Interviewer: The target is a PadR family transcriptional regulator from Actinoplanes.

Its sequence is: MPVLALADVLLVLLGDRPGTAHEIQCRHADTFGPHERVDISRVTWTLGRQERLGLVRSRATPAQPRRRSWALTDAGARRQRMWLLRVPAEFTPDDVRIRVLLAVAATDRATFDMVVQVCLAQLELSRLRAAPAPASADLSPASARAELTDAALAAEVAWLRSLHTRRRARDRG

The starting minibinder is: NLQEKEEDLAIMSERMIQLGKQVKQPEATKRDITGLYDALMPVVKDDPELKRQAGEKYAEAMREVAINSQ

Co-folded model of the target and the binder:
Amino acid sequence: MPVLALADVLLVLLGDRPGTAHEIQCRHADTFGPHERVDISRVTWTLGRQERLGLVRSRATPAQPRRRSWALTDAGARRQRMWLLRVPAEFTPDDVRIRVLLAVAATDRATFDMVVQVCLAQLELSRLRAAPAPASADLSPASARAELTDAALAAEVAWLRSLHTRRRARDRG
Amino acid sequence: NLQEKEEDLAIMSERMIQLGKQVKQPEATKRDITGLYDALMPVVKDDPELKRQAGEKYAEAMREVAINSQ
């Protein structure tokens, strides 16, 4: 996971509920899978930077004073919602995947629905720009790249359309 | 909270209007704008002023579709 994405990803996870760095690391691994597990030192360093920026705050807990509990500040809460709902105009497939997986794992139903719709709209605009040549045209490297790009976008659109009415496990209570 | 709802409204409204300005397939674009509006509605429905603003932004986005699809 790139460092830039990690900072905002951790804010979204904290937006769901506060937690220690270890609990946040576990939520990250549960969201993205064990292959994408982030070292605890990267989590802790990233949270420290976000605290310096005024986006999170830590508190010692009475039962475990060496294990700090992290929570969003008001500025952090605004930052994570803006980031989650604003897919970049020049987005990558990871920009959609990361936001959608976070929405499945760490947001209420209304936010999940908004994230899915924002990502779906952005993917459909990107398909219009991909504009692949008709299948009957001669194959060139340029036409093959356009076809591959559109096929990948189409798969993501289909995925999001299949998700948008689905009940998540967390929706059951 | 109210500030969170206002920010959601602003972000979703921007997306609806942006889609209307970039329309190349009007029926697909209208469907996407309506999807954004429907997803926003549970956030704002209990605040009459925010609900009114959301409706105004939806109408603005639909006007952009009409203008840009001619």

Designer: Every structure and binding effect here is computed, not measured.

Interviewer: What happens with E4->W and M12->R, both in the binder's first helix?

Designer: E4 lies against the target's R81, and M12 against its M114 and V118. The pair underperforms the starting design in silico, so the start remains our baseline. No reliable bound arrangement is predicted. Putting a charge against two hydrophobic side chains is plausibly costly, but this trial cannot separate the two edits.

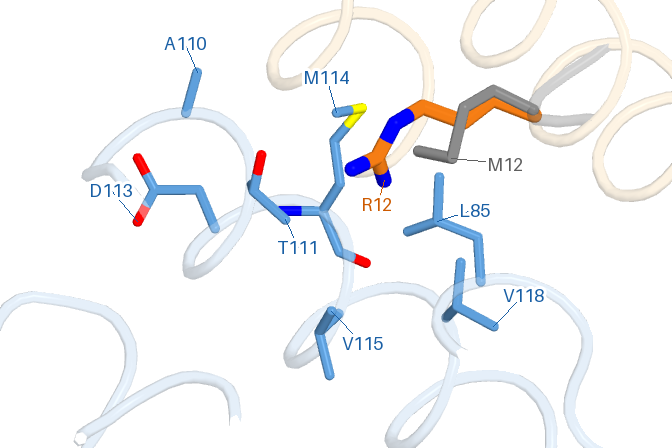
M12->R is overlaid on the earlier design's pose near target L85, M114 and V118, with the old side chain gray, the new one orange and target residues blue. Only one of the repeated predictions is pictured each time, with dashes for its possible hydrogen bonds; the text follows the consensus of the predictions, so the two can differ.

Interviewer: How about L19->A in the first helix with R31->Q in the second?

Designer: L19 contacts target A121 and L125, while R31 forms a salt bridge with target E124 and sits near the like-charged R161. The predicted effect is negative. The model cannot place this variant with confidence. Losing hydrophobic surface, the salt bridge or both may outweigh any relief from repulsion.

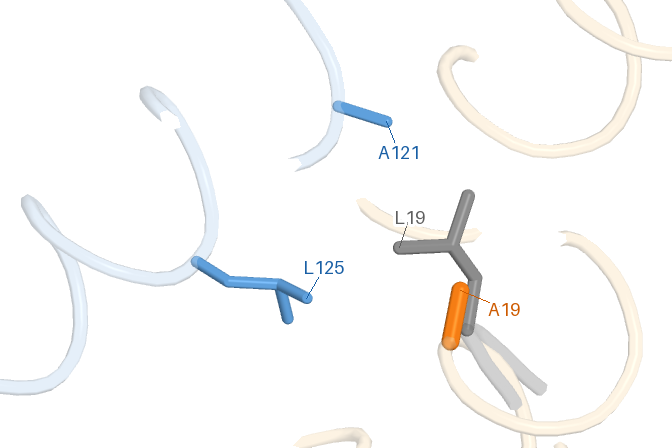
L19->A is shown with target A121 and L125.

Interviewer: What does K24->I do in the loop between those helices?

Designer: K24 only grazes the target's L128. The variant outperforms the baseline in silico by a wide margin and takes its place. I24 rests against target L128 and R129. Nearby, the binder's Q22 gains contact with target L125 as the binder's L19 loses it. A branched hydrocarbon probably suits the leucine and the arginine's aliphatic stem better than a positively charged lysine does.

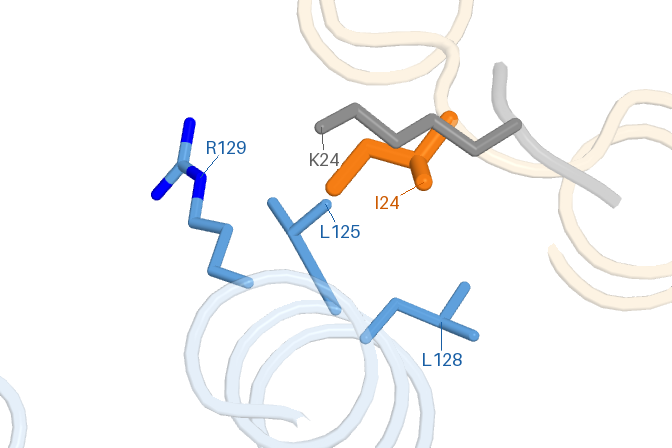
K24->I is shown with target L125, L128 and R129.

Interviewer: With I24 carried forward, what about Q25->N and A28->R?

Designer: Q25, in the loop, leans on target L128, which A28 in the second helix just brushes. Together the edits are computed to be strongly unfavorable. Yet both new residues contact L128, R28 forms a salt bridge with target E124, and the binder's D32 now rests against E124 too. These contacts don't explain the loss.

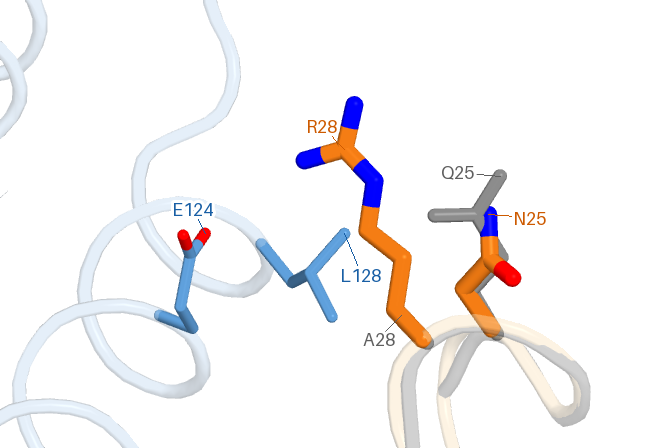
A28->R and Q25->N appear beside target E124 and L128.

Interviewer: And Q25->T alone, at that same contact with target L128?

Designer: It underperforms in silico. T25 hardly reaches the leucine, so glutamine's length may help. Reach may not be the whole story, since asparagine keeps that contact in the previous pair, which also fares badly.

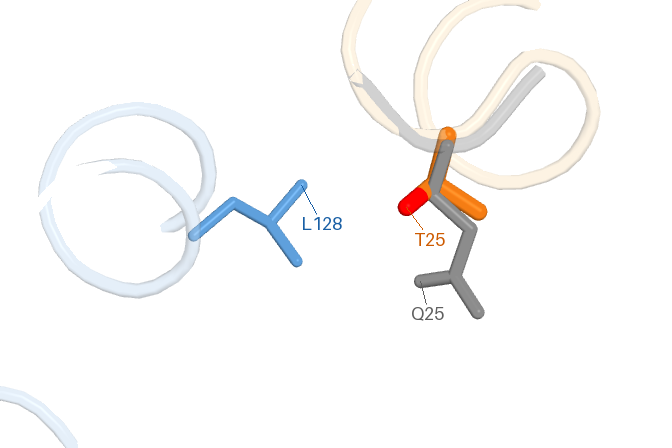
Q25->T is shown next to target L128.

Interviewer: Back in the first helix, what does D8->A change?

Designer: D8 makes a salt bridge with target R81 and touches M114. The prediction is essentially unchanged, and the baseline keeps D8. Alanine retains the M114 contact without the charge pair, suggesting that this salt bridge adds little overall.

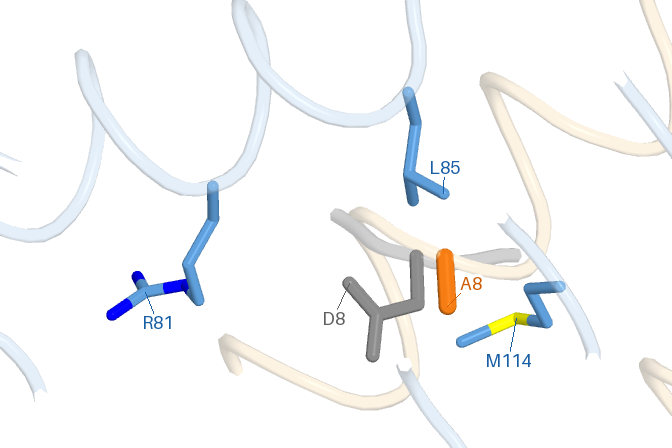
D8->A is shown with target R81, L85 and M114.

Interviewer: What if the loop takes both Q22->N and Q25->N?

Designer: Q22 sits against target L125, and Q25 against L128. The predicted effect is strongly negative. N25 still contacts L128, while N22 trades L125 for a hydrogen bond to target R129. That may be a poor exchange, but Q25->N is shared with another unfavorable pair, so neither edit can take the blame alone.

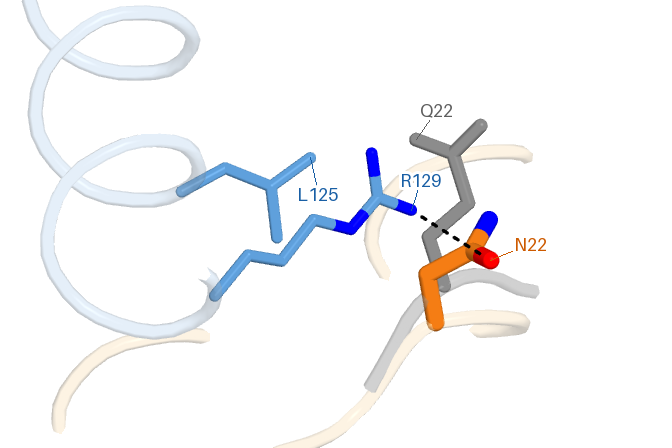
Q22->N appears with target L125 and R129.

Interviewer: How do M12->L and I24->E fare together?

Designer: M12 covers target M114 and V118, and I24 meets L128 and R129. This variant underperforms badly in silico, with no dependable model of the complex. Glutamate might pair with R129, but it also puts a charge where isoleucine is favored. Leucine's branched shape at position 12 could be a separate problem.

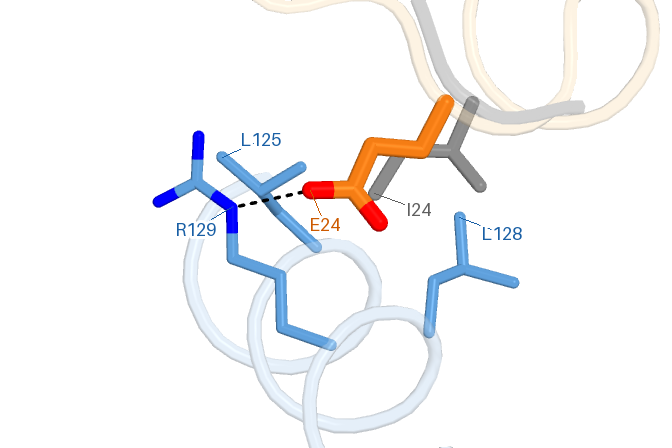
I24->E is shown with target L125, L128 and R129.

Interviewer: What about E14->Y in the first helix?

Designer: E14 forms a salt bridge with the target's R86. The edit is computed to be highly unfavorable. Tyrosine finds no lasting contact with the target, so the lost charge pair is the likely cause. Compared with D8->A, this suggests that salt bridges along one helix can differ greatly in value.

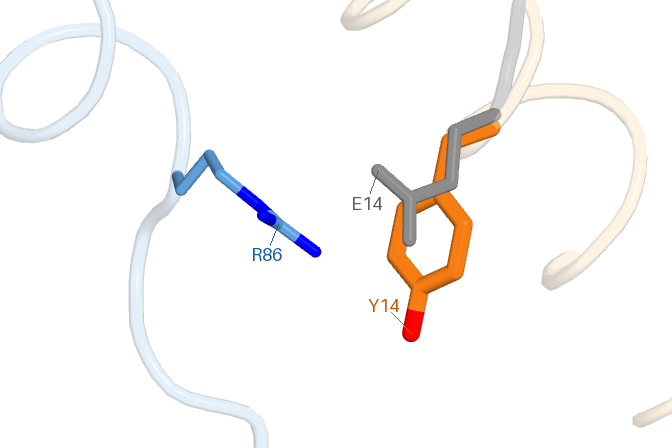
E14->Y is shown beside target R86.

Interviewer: And Q22->W, where the loop meets target L125?

Designer: The predicted effect is large and negative. Tryptophan lies against target R129 and leaves L125. Asparagine makes a similar switch, so glutamine may have the length and flexibility to stay on the leucine where these alternatives do not.

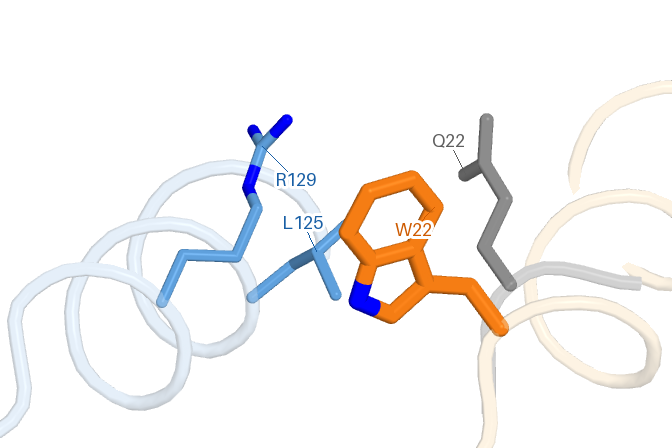
Q22->W appears alongside target L125 and R129.

Interviewer: What comes of L40->A in the second helix?

Designer: L40 has only a glancing contact with target M114. In silico, the variant underperforms severely. A40 makes no persistent target contact, but so small a loss hardly explains the result. Leucine may instead support the binder's own core or hold neighboring interface residues in place.

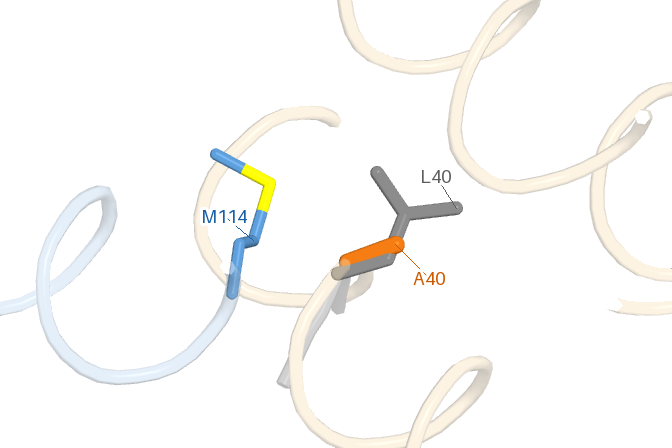
L40->A is shown with target M114.

Interviewer: Suppose L40->H comes with Q3->R, near the binder's N-terminus?

Designer: In the baseline, Q3 skims target R78, much as L40 skims M114. The combination is computed to be very unfavorable. R3 has no stable partner on the target, and H40 presses against M114 while the binder's D8 loses its contact there. A polar ring might disturb the support that leucine provides, though the two edits' effects cannot be separated.

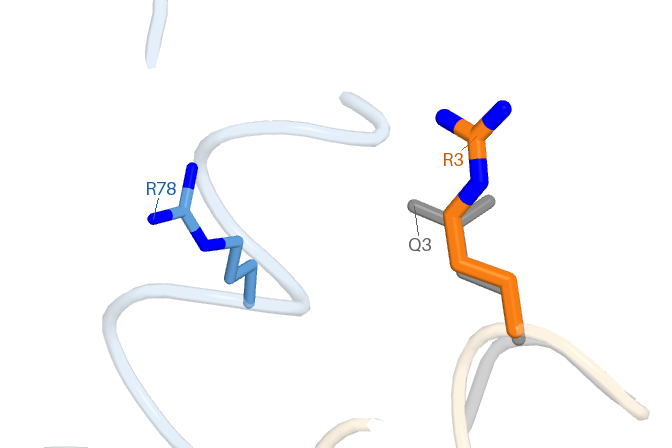
Q3->R is shown near target R78.

Interviewer: What does M12->Y do on its own?

Designer: It replaces the methionine lying across target M114 and V118. The effect on predicted binding is sharply negative, and no trustworthy placement emerges. Tyrosine may be too bulky and rigid for this patch. A preference for methionine's flexible, nonpolar chain would also fit the arginine and leucine variants, although each carries a second edit.

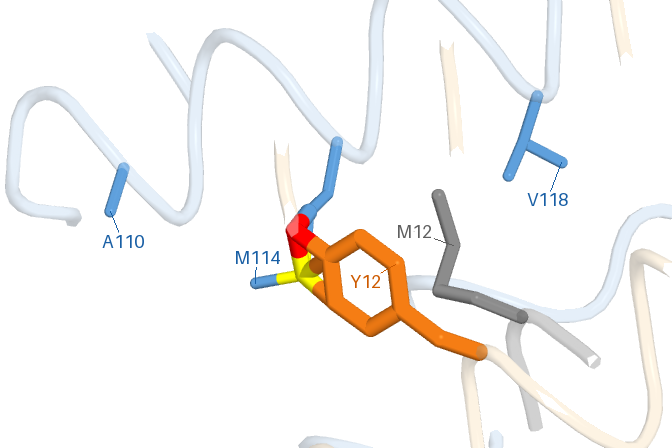
M12->Y appears with target A110, M114 and V118.

Interviewer: And L36->Y, in the second helix?

Designer: L36 nestles against target Q117 and V118. This edit underperforms the baseline heavily in silico. The bound geometry is too uncertain to give new contacts, but the larger ring probably lacks room between the binder and target helices.

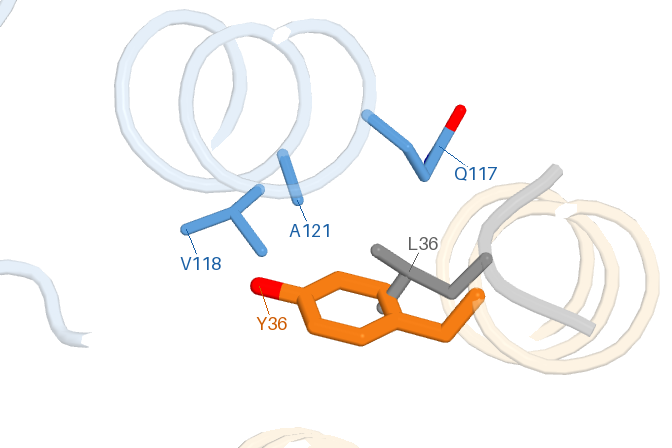
L36->Y is shown with target Q117, V118 and A121.

Interviewer: How about E7->D in the first helix with A28->V in the second?

Designer: E7 rests against target R78, and A28 is at the edge of contact with L128. The pair is computed to be favorable, and both edits join the baseline. D7 forms a salt bridge with R78, while V28 fits against target E124 and L128. The shorter acid may position its charge better, and valine may fill a gap without the bulk and charge of arginine. Either or both could account for the gain.

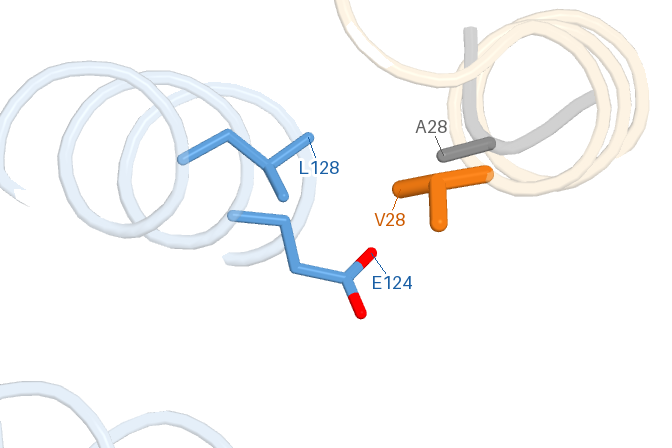
A28->V appears beside target E124 and L128.

Interviewer: On that baseline, what does E4->F do?

Designer: E4 lies along target R81 and forms a salt bridge with it. The computed effect is about neutral, so E4 stays. Phenylalanine spreads over target A77, R78 and R81, perhaps making up for the lost charge pair. Tolerance of a ring here hints that M12->R is the costlier edit in the first trial, though tryptophan is larger still.

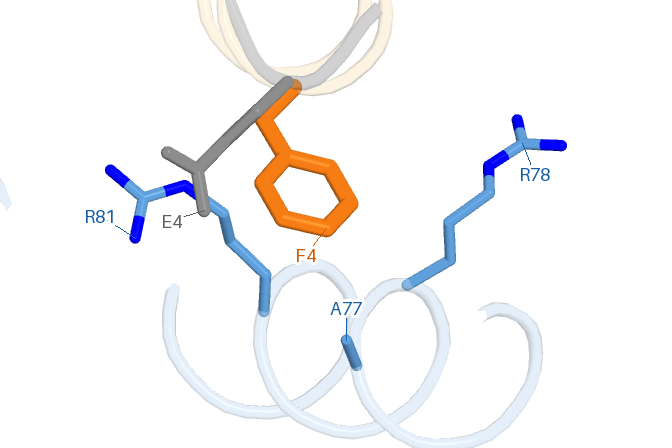
E4->F is shown with target A77, R78 and R81.

Interviewer: What about L36->N, at the leucine facing target Q117 and V118?

Designer: Its predicted effect is negative. N36 still touches Q117 and hydrogen-bonds to its backbone, but loses V118. The polar bond apparently fails to repay the hydrophobic contact. Taken with tyrosine, this points to a need for a medium-sized nonpolar side chain.

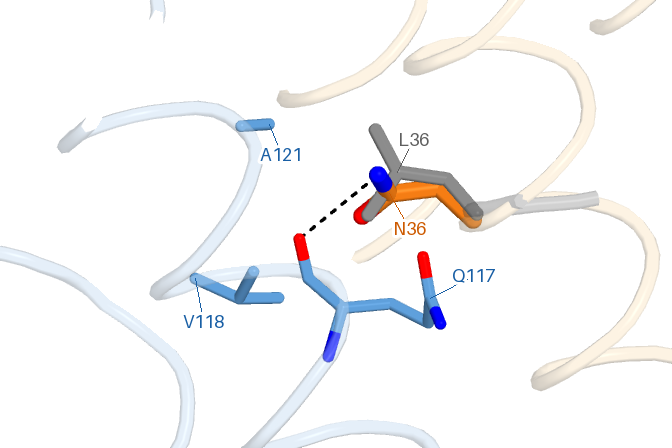
L36->N appears with target Q117, V118 and A121.

Interviewer: And I11->W in the first helix?

Designer: I11 sits among target M82, L85 and R86. The variant underperforms in silico. Tryptophan keeps those partners and adds target R81, so the contacts alone don't explain it. The large ring may fit awkwardly where the compact isoleucine sits comfortably.

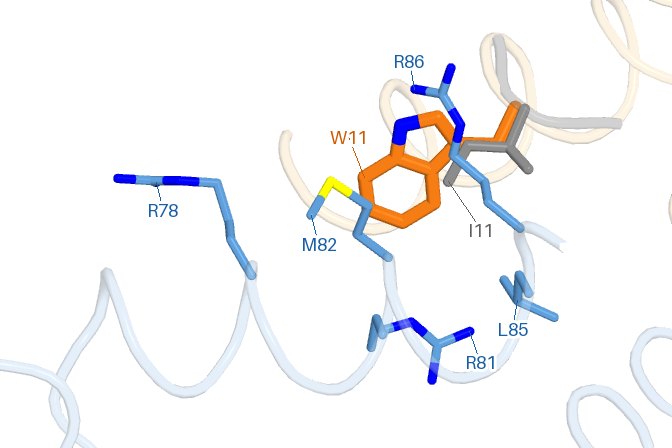
I11->W is shown with target R78, R81, M82, L85 and R86.

Interviewer: Which design ranks best overall?

Designer: The one carrying E7->D, K24->I and A28->V, which far outperforms the start in silico and has a confidently predicted interface.

Its sequence is: NLQEKEDDLAIMSERMIQLGKQVIQPEVTKRDITGLYDALMPVVKDDPELKRQAGEKYAEAMREVAINSQ

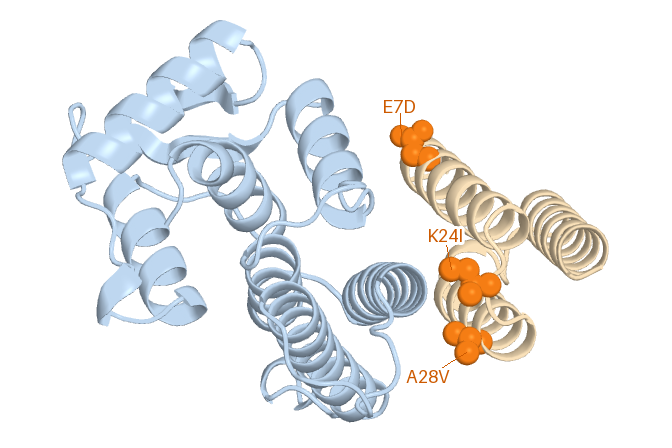
The whole final complex is shown with the target pale blue, the binder pale orange and the side chains that differ from the start as orange spheres.

Interviewer: So what does this target want from a binder?

Designer: The predictions favor well-fitted, uncharged side chains along the target helix that carries M114 through R129. That means the binder's flexible M12 on M114 and V118, its L36 on Q117 and V118, and its branched I24 on L128 and R129. They also favor glutamines at binder positions 22 and 25, reaching target L125 and L128, and leucine at 40, possibly as internal support.

Toward the target's arginine-rich stretch, they favor the binder's compact hydrophobic I11 and an acid at 14 to pair with target R86. The binder's D7 and V28 are supported only as a pair, while positions 4 and 8 each tolerate losing their salt bridge to target R81.

The predictions argue against large aromatics at binder positions 11, 12, 14, 22 and 36, a polar residue at 36, and shrinking 25 or 40. Charges at 12 and 24 also look risky. An added hydrogen bond or salt bridge is no guarantee of better predicted binding, especially when it costs a hydrophobic contact.